Q: The target is the carrier domain of the nonribosomal peptide synthetase tcpP from Claviceps purpurea: ATADTKLSALMNTMSEALTIPAQMIRPELSFTDVGGNSLLAIKMLSALRQKGLSLSMSSLFLLPTISEISNHIIEFD

The starting binder is an antibody Fv: VH: QVQLQQSGPRLVRPSQTLSLTCAISGDSISSSSSLWSWIRQSPSRGLEWLGRTYYAGLWEDDYAVSVKSRITVNPDTSRNQFTLQLNSVTPEDTALYYCARIGGLGEGGEEAFDYWGQGTLVTVSS VL: QSALTQPASVSGSPGQSITISCTGTSSDIGRFNFVSWYQQHPDKAPKVLLYEVSKRPSGVSSRFSGSKSGNTASLTISGLQAEDQADYHCSSLANEDLYVFGGGTKLTVL

Predicted structure:
């Protein structure tokens, strides 16, 4: 998968899990900037896994931007 | 309502493995709304978060940097409990160990440890 | 040494207000709005008082309030009562160790 594909999947999953319009989720923002917390993170990680994508909670919380977070997404079967 | 009951030995020799168990009632260890942690407390270092396990489509864990090479936190879904294993202990690992939950849909404790076990004092000494 | 700095002790008289500070860095308190406070009576497990800087769980008195400015969070206890005598711990989300704690503050009610 390309970087654009992972970024799109991440942003769509955030929109769904946080119940925020997709246009409000900008690649330069952090997960906590858009209102993320640990319980919402569990929903996101689970939803990403259902799409065959893996991401650590540490990457989600600690990386400074959604764009950088998407670079840590790993595909799996 | 949620209760965390700890068990395990109180004396461990240096270089051995410290093992503790936290049994959960009033919640499921597999709840997608809960994270399960170990925290310890000593006079010299105060409270220290050690690590956690949680279910997010698969079981995940996170560990504190200071213990990452020696720690494992394991869920046991059949017994509704989770364990701490800390390898190669030294006297510096002497502390009061707590298990704790982050949870609380509708409870208001989303990034806080809202339920704690009773504590287990573990002494590491020859 | 604890990641967050709290005063070792504070004291107050019944009915007064006191404030306990918790100072971190731009990598924890300064970056995240995930500060929690815990009350711990002797020989008891900690009990959560506040989360997300200023939110109170159900059953926690409105006498407990929280705030932060820059890298410093504060717990304020108003209308001080004898049962408030305890240790108080702050915690924050942090860049490297997800959760870090202050060294604790012993509150004495005189």
């Amino acid at each position: 998968a390309t970087a654009d594909t992972k970024l799109s999947a991440l942003m769509n999953t955030m929109s769904e899990a946080l119940t925020i319009p997709a246009q409000m989720i900008r690649p330069e923002l952090s997960f906590t900037d858009v209102g993320g917390n640990s319980l919402l993170a569990i929903k996101m990680l689970s939803a990403l896994r259902q799409k065959g994508l893996s991401l650590s909670m540490s990457s989600l919380f600690l990386l400074p931007t959604i764009s950088e977070i998407s670079n840590h997404i790993i595909e799996f079967d | 309502q949620v209760q965390l009951q700890q068990s395990g030995p109180r004396l461990v020799r240096p270089s051995q493995t410290l093992s503790l168990t936290c049994a959960i009632s009033g919640d499921s260890i597999s709840s997608s709304s809960s994270l399960w942690s170990w925290i310890r407390q000593s006079p010299s270092r105060g409270l220290e978060w050690l690590g956690r396990t949680y279910y997010a489509g698969l079981w995940e864990d996170d560990y504190a940097v200071s213990v990452k090479s020696r720690i494992t936190v394991n869920p046991d879904t059949s017994r509704n409990q989770f364990t701490l294993q800390l390898n190669s202990v030294t006297p510096e690992d002497t502390a009061l160990y707590y298990c704790a939950r982050i949870g609380g849909l509708g409870e208001g404790g989303e990034e806080a440890f809202d339920y704690w076990g009773q504590g287990t004092l573990v002494t590491v000494s020859s | 040494q604890s990641a967050l700095t709290q005063p070792a002790s504070v004291s107050g008289s019944p009915g007064q207000s006191i404030t306990i500070s918790c100072t971190g860095t731009s990598s924890d308190i300064g970056r995240f709005n995930f500060v929690s406070w815990y009350q711990q009576h002797p020989d008891k497990a900690p009990k959560v008082l506040l989360y997300e800087v200023s939110k109170r769980p159900s059953g926690v008195s409105s006498r407990f309030s929280g705030s932060k400015s820059g890298n410093t969070a504060s717990l304020t206890i108003s209308g001080l009562q004898a049962e408030d005598q305890a240790d108080y711990h702050c915690s924050s989300l942090a860049n490297e160790d997800l959760y870090v704690f202050g060294g604790g503050t012993k509150l004495t009610v005189l």

Where do they meet?

A: Around the target's helical residues T32, S38, L39, I42, R49, M57, F61 and L62, and loop residue N37. Binder residues are marked HC (heavy chain) or LC (light chain) and numbered sequentially along each chain. All structures and mutation effects here are computed predictions, not measurements.

Q: What does LC E52Y do in CDR-L2?

A: It ranks worse, so the starting design remains the current lead. The glutamate has no stable target contact, and the tyrosine variant cannot be placed reliably, leaving the loss unexplained.

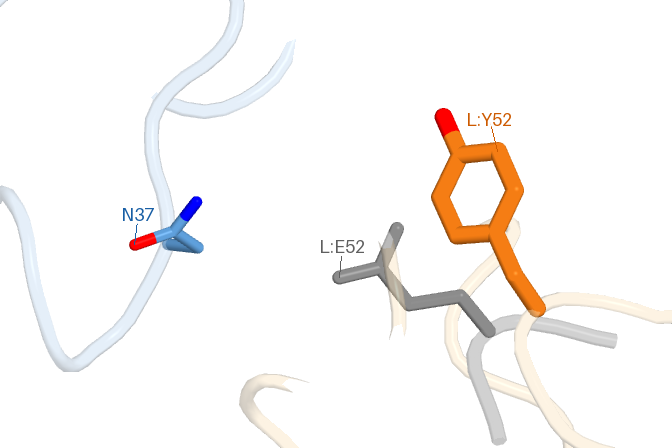
LC E52Y near target N37, with the old side chain gray, the new one orange and target residues blue. These views use one predicted model apiece and draw its polar contacts as dashes; some don't hold up in repeat predictions, and the text doesn't count them.

Q: And LC L93K, in CDR-L3?

A: Predicted binding is greatly improved, and this becomes the current lead. Leucine rests against target F61; lysine keeps that contact and adds a hydrogen bond to target S38, while LC N95 gains packing against target L62. Lysine's hydrocarbon stem probably stands in for leucine as its amine reaches a polar partner.

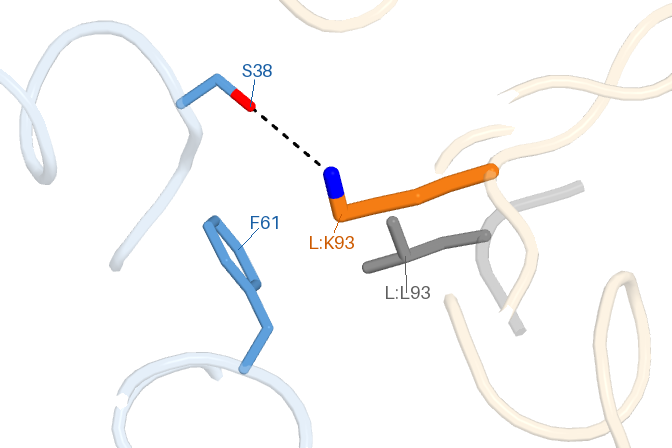
LC L93K with target S38 and F61.

Q: What about LC F34L, in CDR-L1?

A: The modelled interaction gets much weaker. Phenylalanine lies against target T32 and N37, whereas leucine yields no trustworthy binding arrangement. The flat ring may provide support that a branched side chain cannot.

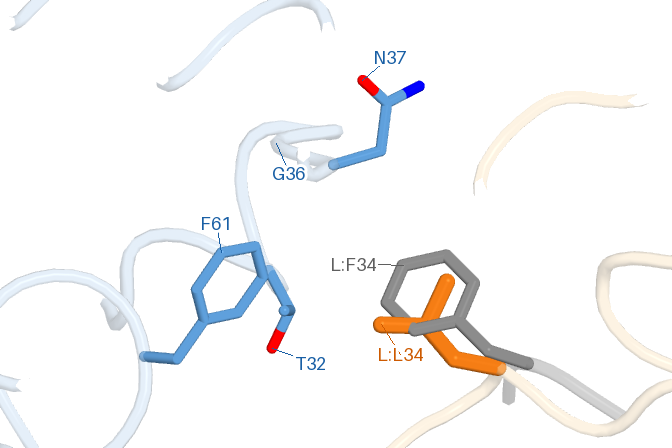
LC F34L with target T32, G36, N37 and F61.

Q: How does HC S33G fare in CDR-H1?

A: It ranks worse. Both residues only graze target L39, but HC L35 loses its packing against target S38. Glycine may loosen the loop.

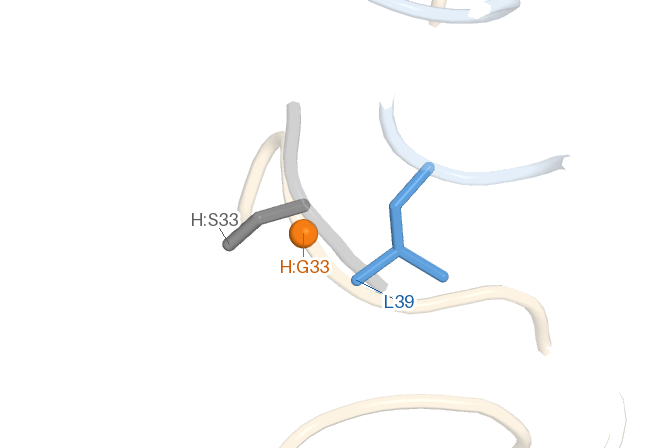
HC S33G beside target L39.

Q: What follows from HC A56S, in CDR-H2?

A: Predicted binding is reduced. Serine keeps alanine's backbone hydrogen bond to target R49 and adds another bond to it, but gives up packing against target I42. The nonpolar contact seems to be worth more.

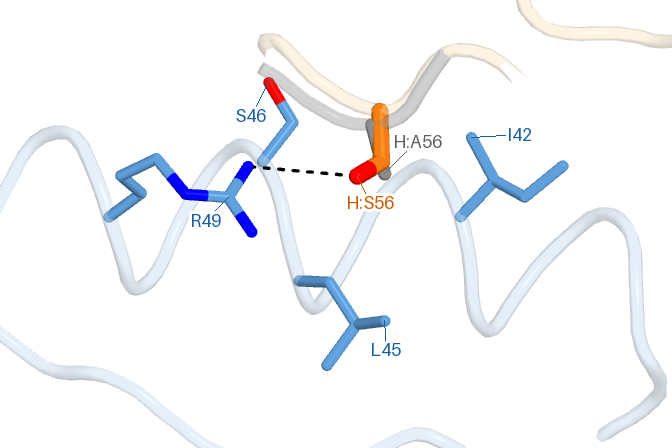
HC A56S with target I42, L45, S46 and R49.

Q: And next door, HC G57E?

A: Predicted binding is essentially unchanged, so the mutation is not kept. Glycine skims target S46 and R49; glutamate packs against both and against target Q50, which it also hydrogen bonds. The cost of confining a flexible, charged side chain may cancel these gains.

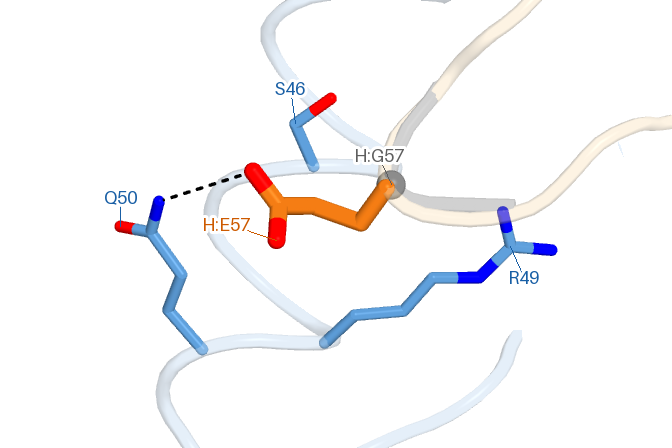
HC G57E with target S46, R49 and Q50.

Q: What happens with LC K93S?

A: It is predicted to destabilize the complex severely. Lysine engages target S38 and F61, while the serine variant has no dependable placement. Polarity alone appears insufficient without the length to reach both.

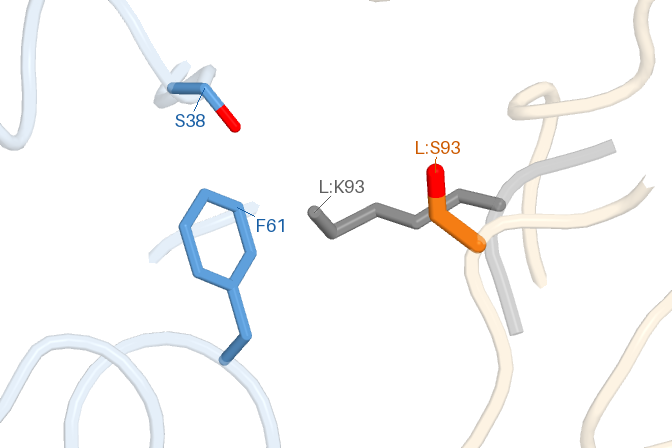
LC K93S with target S38 and F61.

Q: How does LC F34Y compare with the current lead?

A: It ranks far worse. Tyrosine still meets target N37 and hydrogen bonds to the target G36 backbone, but leaves target T32. LC F32 takes up packing there, and HC R52 gains a hydrogen bond to target S38. These contacts do not readily explain the drop; accommodating the hydroxyl may shift the fit.

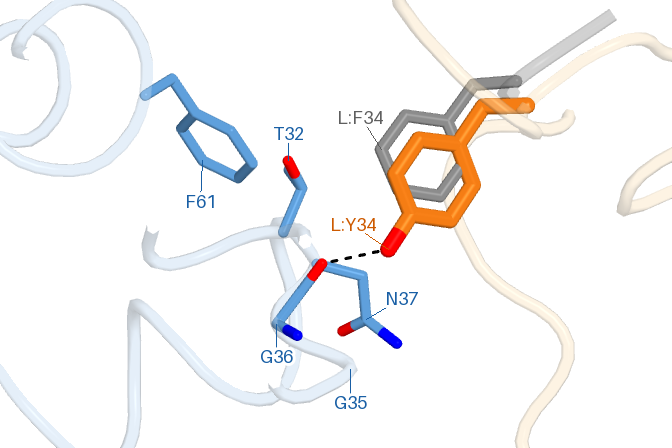
LC F34Y with target T32, G35, G36, N37 and F61.

Q: What does HC A56M do?

A: Predicted binding falls sharply. Methionine reaches target L45 but loses alanine's contacts with target I42 and R49, and the salt bridge from HC E60 to R49 disappears. Together with the serine result, this suggests a spot suited to a small nonpolar residue.

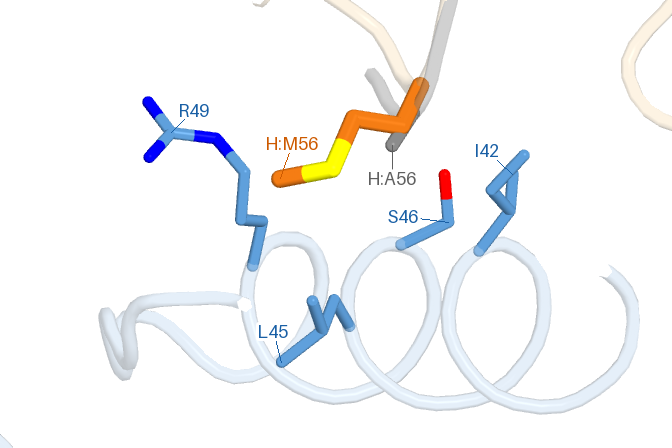
HC A56M with target I42, L45, S46 and R49.

Q: And HC L58Y, in the same loop?

A: This step is predicted to be very harmful. Tyrosine lies against target R49 as leucine does, but R49 loses its bonds to HC A56 and HC E60, and HC L35 comes off target S38. The larger ring probably disturbs the arrangement around the arginine.

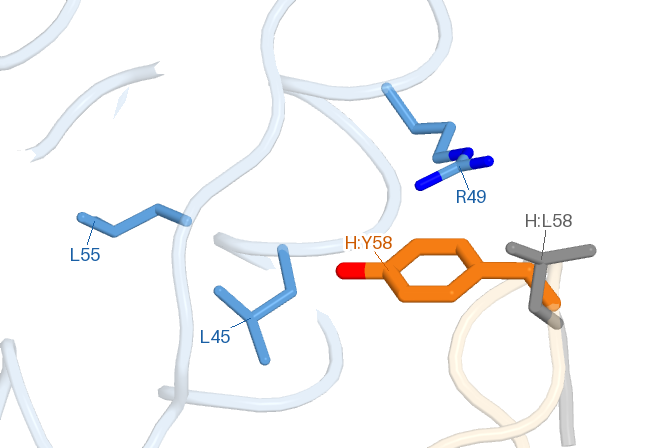
HC L58Y with target L45, R49 and L55.

Q: Back in CDR-H1, what about HC S33K?

A: The modelled interaction gets weaker. Lysine, like serine, only brushes target L39, yet HC E110 stops packing against L39 and LC F34 against target T32. Since glycine also loses here, serine may help indirectly through loop shape.

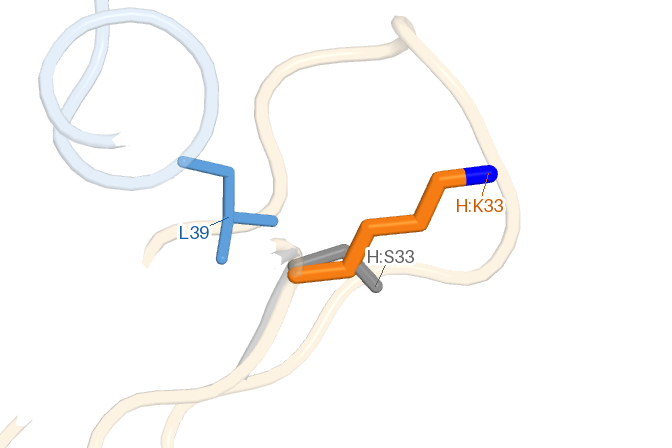
HC S33K beside target L39.

Q: How does CDR-H3 respond to HC G103Y?

A: The variant ranks far worse. Contact with target L39 stays marginal despite the added ring, while HC L35 loses target S38 and LC F34 loses target T32. The bulk may displace neighboring loops.

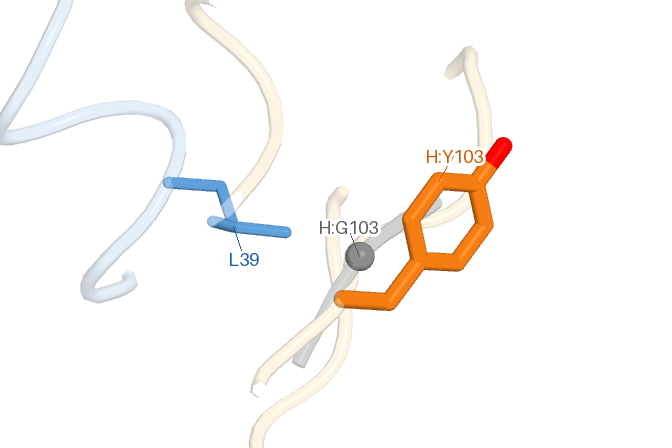
HC G103Y beside target L39.

Q: And HC G103M?

A: Predicted binding is again greatly reduced. Methionine lacks even glycine's faint contact with target L39. HC G57 gains a backbone hydrogen bond to target S46, but HC L35 loses target S38. Both substitutions suggest a need for glycine's small size or backbone freedom.

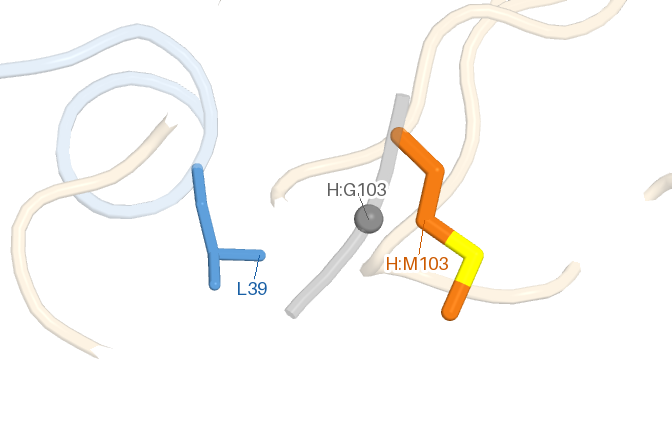
HC G103M beside target L39.

Q: What comes of HC G57P?

A: It is predicted to destabilize the complex strongly, although proline sits more firmly against target S46 and R49 than glycine does. Glutamate is tolerated here, so proline's rigid backbone or missing amide hydrogen is a likelier cause than size.

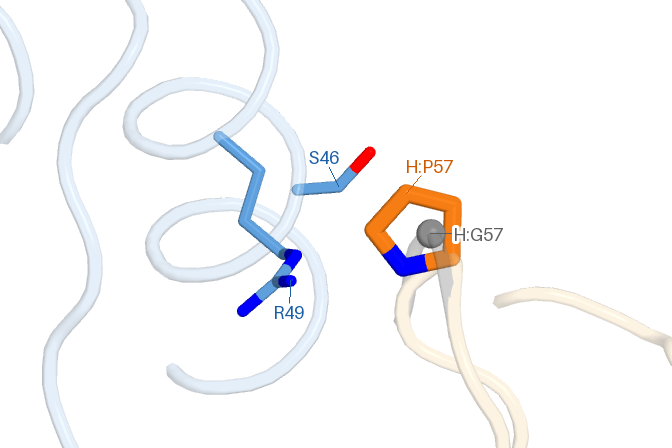
HC G57P with target S46 and R49.

Q: What about HC E111Q, in CDR-H3?

A: The modelled interaction gets far weaker. Glutamate nestles against target S38, hydrogen bonding to both its backbone and side chain; with glutamine, the binding geometry becomes uncertain. A charged carboxylate, whose oxygens both accept hydrogen bonds, probably suits this spot better than a neutral amide.

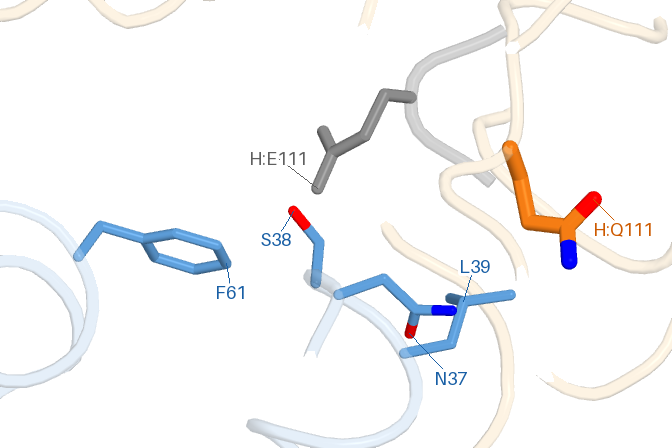
HC E111Q with target N37, S38, L39 and F61.

Q: And LC Y99R, in CDR-L3?

A: It is predicted to be harmless but no improvement, so tyrosine stays. Its glancing contact with target S38 gives way to no persistent contact. HC L35 also loses S38, and LC R31 its hydrogen bond to the target F61 backbone, so those losses alone need not lower a ranking.

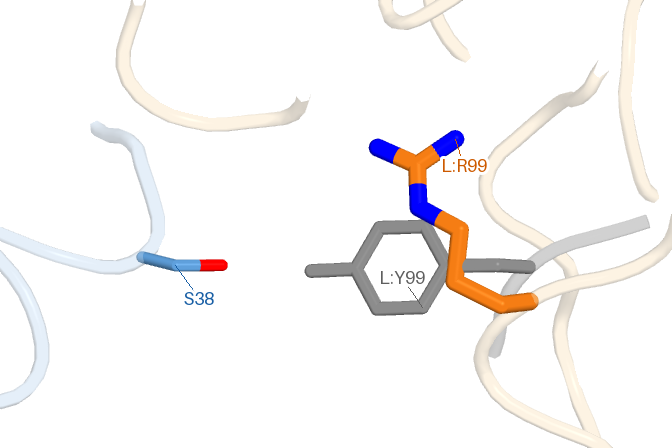
LC Y99R near target S38.

Q: What does LC F32Y do in CDR-L1?

A: Predicted binding is improved, making this the current lead. Phenylalanine hardly reaches target F61 and L62, whereas tyrosine settles against F61. HC L35 gains target L39, while LC F34 loses target T32. Better ring packing may account for the gain, as no hydrogen bond from the hydroxyl to the target appears.

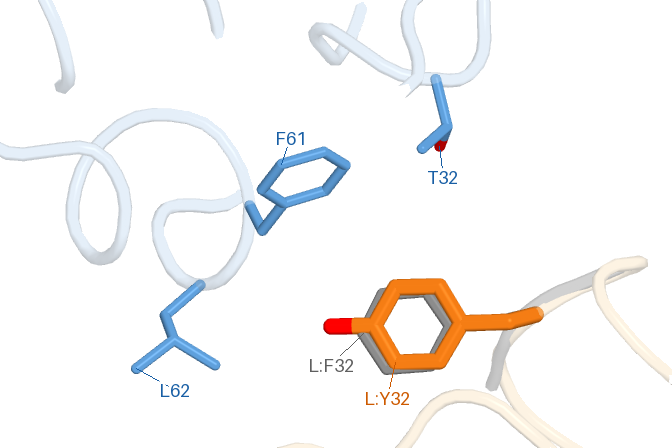
LC F32Y with target T32, F61 and L62.

Q: And HC L35W, in CDR-H1?

A: It ranks far worse. Leucine fits against target S38, L39 and I42, while the tryptophan variant finds no reliable orientation. Its ring system is probably too large for that space.

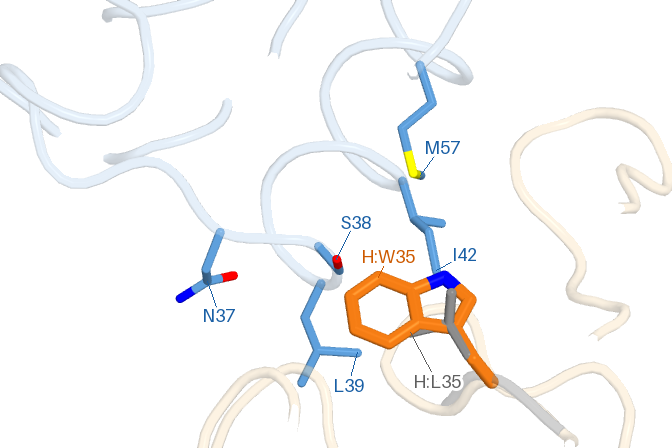
HC L35W laid onto the earlier design's pose, with target N37, S38, L39, I42 and M57.

Q: Which design ranks best overall?

A: The one carrying LC L93K and LC F32Y. It ranks far better than the start, with a moderately confident predicted interface: VH: QVQLQQSGPRLVRPSQTLSLTCAISGDSISSSSSLWSWIRQSPSRGLEWLGRTYYAGLWEDDYAVSVKSRITVNPDTSRNQFTLQLNSVTPEDTALYYCARIGGLGEGGEEAFDYWGQGTLVTVSS VL: QSALTQPASVSGSPGQSITISCTGTSSDIGRYNFVSWYQQHPDKAPKVLLYEVSKRPSGVSSRFSGSKSGNTASLTISGLQAEDQADYHCSSKANEDLYVFGGGTKLTVL

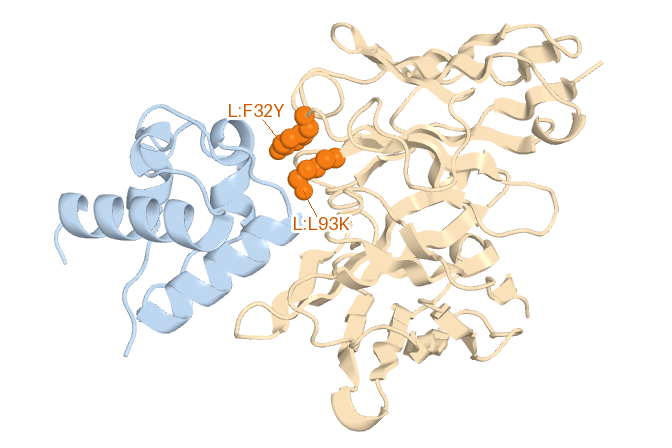
The whole final complex, with the target pale blue, the binder pale orange and side chains changed from the start as orange spheres.

Q: What does this target want from a binder?

A: The predictions favor hydrogen bonds to target S38, surrounded by close packing. S38 takes a carboxylate at HC E111 and a long donor at LC K93, with LC Y99 also bonding in the final model. Target F61 and L62 meet the LC K93 stem, the LC Y32 ring and LC N95, while LC R31 bonds to their backbone. Target N37 is best served by a plain aromatic ring at LC F34.

Around target I42, the predictions favor a medium nonpolar side chain at HC L35 and a small one at HC A56, alongside HC Y54. Target R49 is held by the HC A56 backbone, aliphatic HC L58 and acidic HC E60.

They disfavor extra bulk at HC 35, 56, 58 and 103, proline at HC 57, glycine or lysine at HC 33, and neutralizing HC E111. The same goes for leucine or tyrosine at LC 34, tyrosine at LC 52 and serine at LC 93. Added contacts alone do not ensure better predicted binding.